# Reading a Mixed Greasy and Charged Surface: A Minibinder Against Cold Shock-like Protein CspA

How does a small helical protein hold a surface that is both greasy and charged? The target, CspA, belongs to a family known for binding single-stranded nucleic acids. Its site here sets exposed aromatic rings among lysines, with a few acids close by. A binder must cover the rings without stranding polar groups, and must place its own charges with care. Everything below, structures and binding outcomes alike, comes from computation; nothing has been measured at the bench.

Target sequence: MTTGIVKWFNAEKGYGFILPDDGGKELFAHYSEIRSDGYKSLQQNQRVSFEVGQGPKGPSAKQIMILG

Starting minibinder sequence: GLSREERERLFRSFRRGFEEYRRNRGEEGSPLYNALSEMYVYLWFAREENPSNEEFERLYREKARELRRRFPDDPDFRRFARDYLLQ

A model of the two together, with the target as the first chain:
């Protein structure tokens, strides 16, 4: 489990990028990975936890949970 | 080599431009915001897929041409293109 900040997220397209707290490379974030009971979206500067995984085209954030 | 570094510079330039656009209150949900975020994703994945430099440049120029065609008179895009897109 890793934490980070949502760098930006396009709610209409359902994707964006997360900047890990550990200084690693930004990670692609798709709405399908957001663990939420409601609308699956993120907002710029939200704090999140996630797992680093591999998507079809490269590294991505998985199991994204909004913190705080 | 130099061509791989050029790909990184093009992506970093685009990323910096999108950061500037968002900082200057680029409107979320606008057609321009959506188009820029889409190109950001394409360039990011292209970097991760590690295509030939020729393929990367072709993709970049194709997407930049689409932006120029869609937003020729948009002042935010004109500034973005002037400062951050390869001519």
């Amino acid at each position: 489990m890793t934490t980070g900040i949502v760098k930006w997220f396009n709610a209409e397209k359902g994707y964006g990028f997360i900047l890990p707290d550990d200084g690693g490379k930004e990670l692609f974030a798709h709405y399908s990975e957001i663990r939420s009971d409601g609308y699956k979206s993120l907002q710029q500067n939200q704090r999140v936890s996630f797992e680093v995984g591999q998507g079809p085209k490269g590294p991505s954030a998985k199991q994204i949970m909004i913190l705080g | 080599g130099l061509s791989r570094e050029e790909r990184e510079r093009l992506f970093r330039s685009f990323r910096r431009g999108f950061e500037e656009y968002r900082r200057n209150r680029g409107e979320e949900g606008s057609p321009l915001y959506n188009a820029l975020s889409e190109m950001y994703v394409y360039l990011w994945f292209a970097r991760e897929e590690n295509p030939s430099n020729e393929e990367f440049e072709r993709l970049y120029r194709e997407k930049a041409r689409e932006l120029r065609r869609r937003f020729p008179d948009d002042p935010d895009f004109r500034r973005f293109a002037r400062d951050y897109l390869l001519q």

On the target, W8, Y15, F17 and F28 supply the aromatic surface, K7, K13, K25 and K57 the positive charge, and E12 and E26 the negative charge. The binder meets them mainly with two helices. Helix 1 contributes R15, F18, E19 and R22; helix 2 runs from Y33 through F45, with V41 against Y15, F17 and F28. E48 and E49 follow in a loop, facing K25 and K57. This starting design is the first current lead.

## R15E

Variant R15E scores below the current lead, so the lead stays. In helix 1, binder R15 pairs with target E26 but sits near K7, a like charge. E15 reverses this: it pairs with K7 and now crowds E26. Binder R22 also loses its hydrogen bonds to Q44 and the backbone of K7. The swap probably costs more than it gains because one good pairing merely replaces another while nearby contacts loosen.

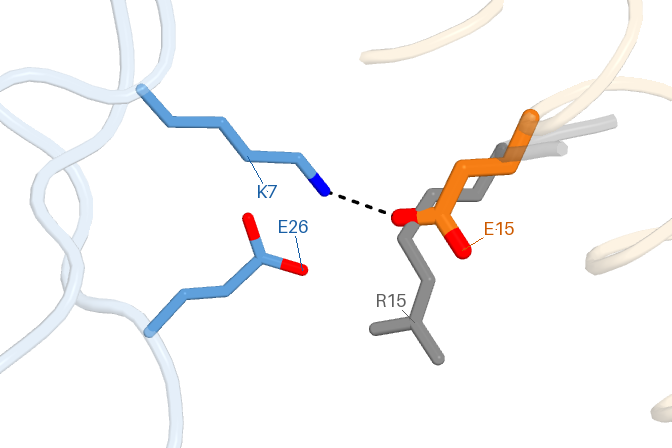
Close-up of R15E with target residues K7 and E26 in blue, the old side chain in gray and the new one in orange. Dashes in these pictures mark polar contacts in a single prediction; the discussion ignores those that don't recur across predictions.

## V41A + F45E

Together these helix 2 edits make a far poorer predicted binder, and the lead is unchanged. In the lead, V41 lies against target Y15, F17 and F28, while F45 covers F28 and the chain of K57. The variant has no reliably predicted placement, so its new contacts can't be read. Less greasy surface and a charge beside F28 plausibly hurt, but the pair doesn't show which edit matters more.

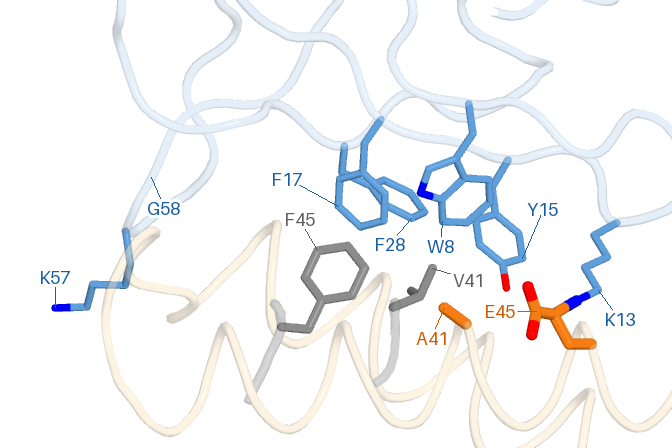
Close-up of V41A and F45E with target residues W8, K13, Y15, F17, F28, K57 and G58.

## E19D

Shortening this helix 1 acid leaves the predicted score about level with the current lead, which is kept. E19 forms a salt bridge with target K7, and D19 forms it too. The likely reason for the small effect is that the negative charge survives the loss of one carbon.

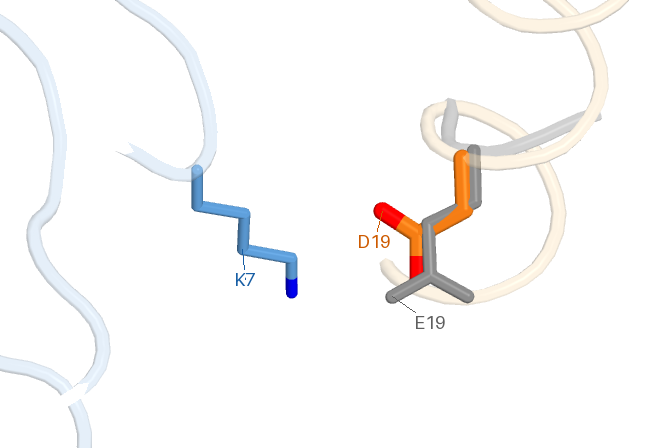
Close-up of E19D with target residue K7.

## R15Q + N34G

This variant scores far below the lead and isn't carried forward. R15 gives up its charge, and with it the means to form a salt bridge with target E26. At the start of helix 2, N34 hydrogen-bonds to target N10 and E12; glycine has no side chain to do so. The model no longer settles on a placement, and the two losses can't be separated here.

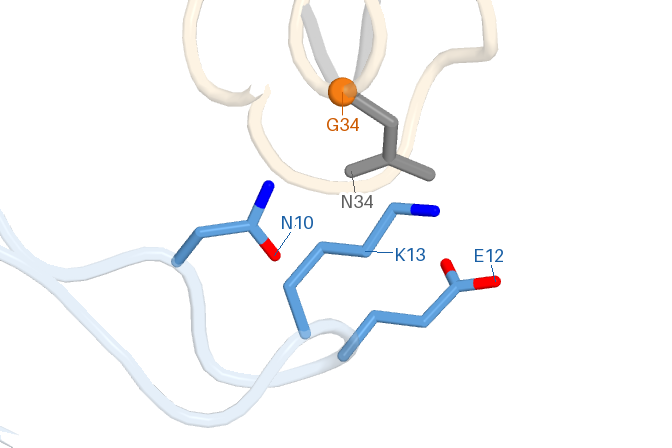
Close-up of N34G, laid onto the earlier design's pose, with target residues N10, E12 and K13.

## Y40R + V41M

The result is a far poorer predicted binder, and the lead stands. Y40 lies across target W8 and F17 and hydrogen-bonds to E26, while its neighbor V41 fills space by Y15, F17 and F28. Arginine could in principle pair with E26, but it gives up an aromatic ring; methionine stays greasy but is longer and more flexible. With the binding pose uncertain, neither edit can be singled out.

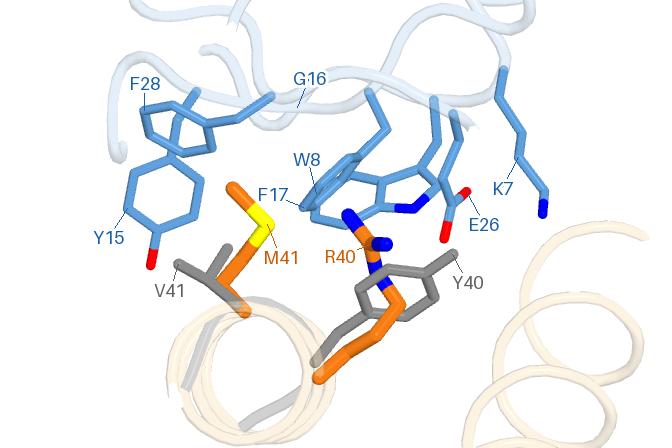
Close-up of V41M and Y40R, laid onto the earlier design's pose, with target residues K7, W8, Y15, G16, F17, E26 and F28.

## R15Q

Alone, R15Q still scores far below the current lead, which remains in place. Glutamine removes the unfavorable closeness to target K7, but also the charge that pairs with E26. That loss probably outweighs the relief. This single edit is enough to cause a large predicted drop, so the earlier pair with N34G reveals little about N34 itself.

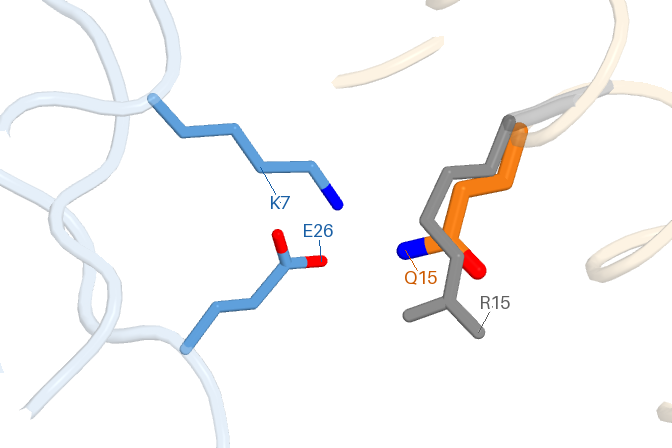
Close-up of R15Q, laid onto the earlier design's pose, with target residues K7 and E26.

## E19R

Reversing the charge at E19 gives a far poorer predicted binder; the lead is retained. Where E19 pairs with target K7, arginine would bring a second positive charge. Repulsion is a reasonable explanation, and it fits the tolerance of aspartate at the same position. The variant's own contacts, however, can't be read with confidence.

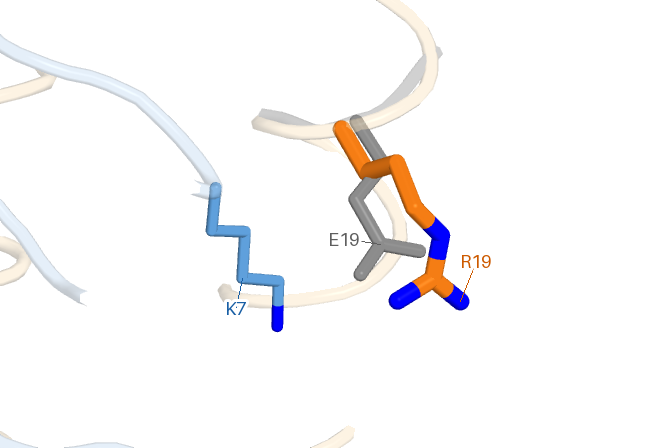
Close-up of E19R, laid onto the earlier design's pose, with target residue K7.

## S37M + W44V

These two helix 2 edits score far below the lead, so neither is kept. S37 is small enough to sit against target W8 and N10 while hydrogen-bonding to N10; methionine is bulkier and can't make that bond through its side chain. W44 spreads over F17, E26 and P59, and valine covers much less. Either change could contribute to the lost placement, and the pair doesn't divide the blame.

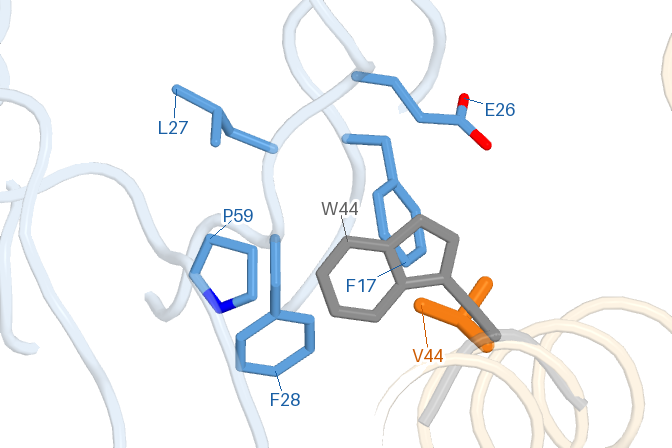
Close-up of W44V, laid onto the earlier design's pose, with target residues F17, E26, L27, F28 and P59.

## R12E + E48Q

This variant scores above the current lead and replaces it. R12, in helix 1, has no steady target contact before or after its edit. In the loop, E48 gives up a salt bridge with target K25 and contact with P59; Q48 rests instead against K57 and G58. W44 also reaches G58, while E19 loses its bridge to K7. With two salt bridges gone, the contacts don't explain the gain, and neither edit can claim it alone.

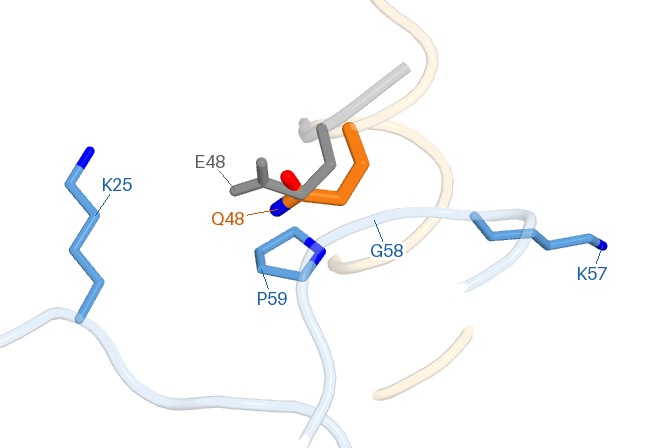
Close-up of E48Q with target residues K25, K57, G58 and P59.

## F18Y + R22N

The score is about level with the new lead, which stays. In helix 1, Y18 keeps the aromatic contact that F18 makes with target W8. N22 is shorter than R22 and retains only slight contact with W8 and Q44, losing its hydrogen bonds to Q44 and the backbone of K7. Meanwhile E19 regains its bridge to K7 and S37 touches N10 again, which may offset the loss.

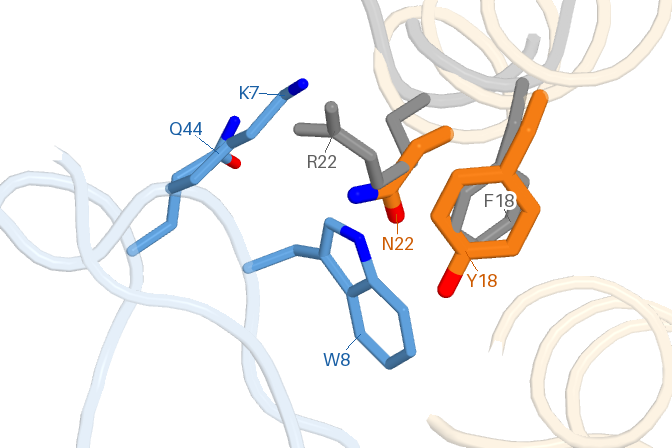
Close-up of R22N and F18Y with target residues K7, W8 and Q44.

## R22E + S37P

Here the predicted binding is far poorer, and the lead doesn't change. R22 lies against target W8 and hydrogen-bonds to Q44 and the backbone of K7; glutamate reverses its charge. S37 touches W8 and hydrogen-bonds to N10, whereas proline can't make that side-chain bond and tends to disrupt a helix. That disruption is a plausible cause, but the joint test can't isolate it, and no dependable pose emerges.

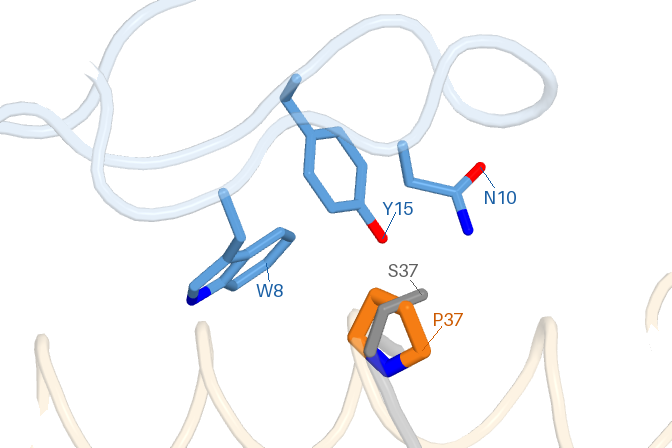
Close-up of S37P with target residues W8, N10 and Y15.

## E38G

This single helix 2 edit scores far below the lead and is dropped. E38 has only slight contact with target K13 and Y15, and G38 keeps just a trace by Y15. Further along, W44 and Q48 both lose G58. So large a drop from so small a direct contact suggests a cost to the helix itself, since glycine makes helices more flexible.

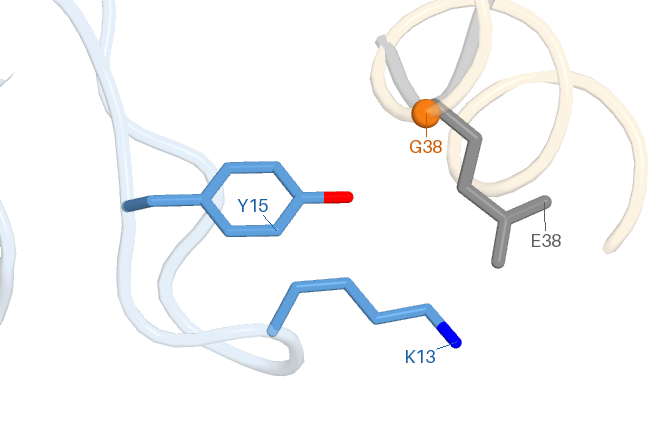
Close-up of E38G with target residues K13 and Y15.

## W44Y

W44Y is a better predicted binder than the current lead and takes its place. Tryptophan touches target F17, E26, F28, G58 and P59. Tyrosine covers fewer of these, but stays against F17 and F28 and hydrogen-bonds to the backbone of E26. Nearby, F45 gains G58 and E19 recovers its bridge to K7, while V41 loses W8 and Q48 loses G58. An aromatic ring that also carries a polar group probably suits this mixed patch.

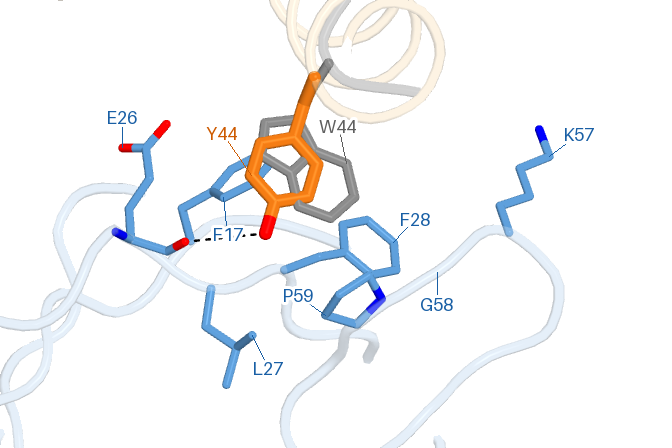
Close-up of W44Y with target residues F17, E26, L27, F28, K57, G58 and P59.

## E19D + P75E

The pair scores above the current lead and becomes the new one. D19 preserves the salt bridge with target K7. P75, in helix 4, has no steady target contact, and neither does E75. Elsewhere, Y40 gains a hydrogen bond to K7, and Y44 moves its hydrogen bond from the backbone of E26 to that of P59; R47 now sits near K25, a like charge. The gain can't be assigned to either edit.

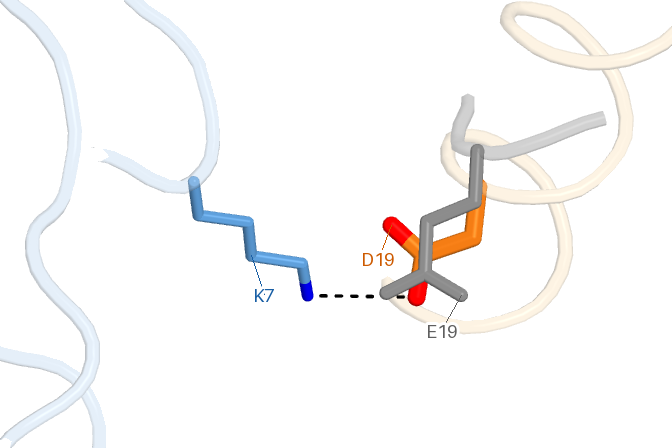
Close-up of E19D with target residue K7.

## F45Y

One added hydroxyl makes a far poorer predicted binder, and the lead is kept. F45 rests against target F28, K57 and G58; Y45 keeps only F28. The extra polar group may fit poorly in this greasy contact, even though tyrosine is welcome at neighboring position 44.

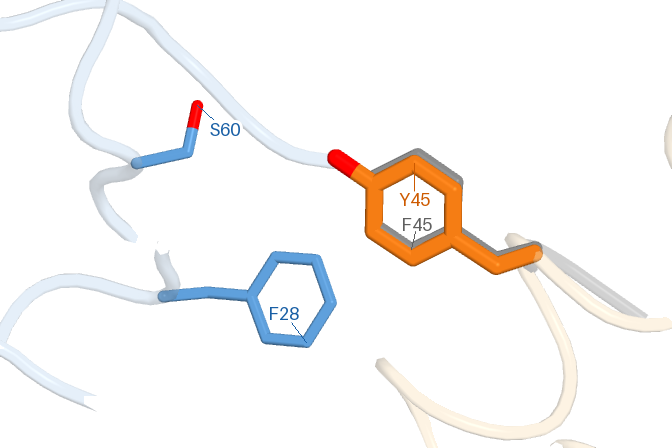
Close-up of F45Y, with the old binder laid onto the new pose and target residues F28 and S60.

## E38G + V41E

This variant scores far below the lead, which remains unchanged. E38 now pairs with target K13, and glycine ends that. V41 touches Y15, F17 and F28, but E41 keeps only F28. The whole pose shifts, and R15 loses its bridge to E26. A charge placed among aromatic rings is a likely problem, though E38G alone already brings a large drop in this setting's predecessor.

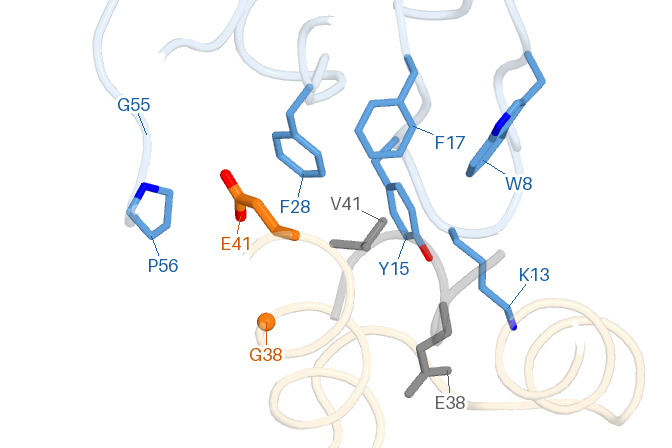
Close-up of V41E and E38G with target residues W8, K13, Y15, F17, F28, G55 and P56.

## The design that stands

The overall best is the lead set by E19D + P75E, which also carries R12E, E48Q and W44Y. It scores far above the starting design, with a confidently predicted interface.

Final minibinder sequence: GLSREERERLFESFRRGFDEYRRNRGEEGSPLYNALSEMYVYLYFARQENPSNEEFERLYREKARELRRRFPDDEDFRRFARDYLLQ

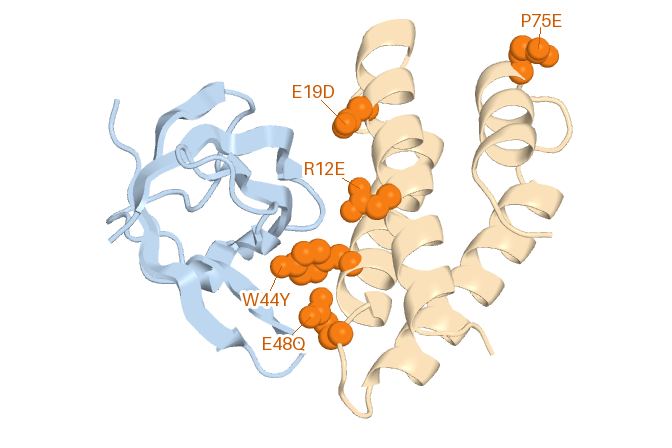
The whole final complex, with the target in pale blue, the binder in pale orange and side chains that differ from the start as orange spheres.

## What this target wants from a binder

The predictions favor a greasy center with selective polar contacts. Binder V41 and F45 cover target F28, with V41 also reaching Y15 and F17. F45 should stay phenylalanine: even tyrosine scores far lower. Keeping V41 is sensible, but its replacements were all tested alongside other edits. Position 44 favors tyrosine, which joins aromatic contact to a backbone hydrogen bond.

Around that center, charge must match its surroundings. Position 19 wants an acid facing K7, and arginine there is to be avoided. Position 15 favors arginine, whose pairing with E26 seems to outweigh its closeness to K7. Position 38 favors glutamate over glycine, perhaps as much for the helix as for K13.

Other advice is more tentative. Y40, N34 and S37 make fitting contacts with the target, but their edits were never tested alone. R22 may tolerate asparagine, at least alongside F18Y. Glutamine at 48 belongs to an improved pair, so its own value is unsettled, as are those of R12E and P75E, which lie away from the steady contacts.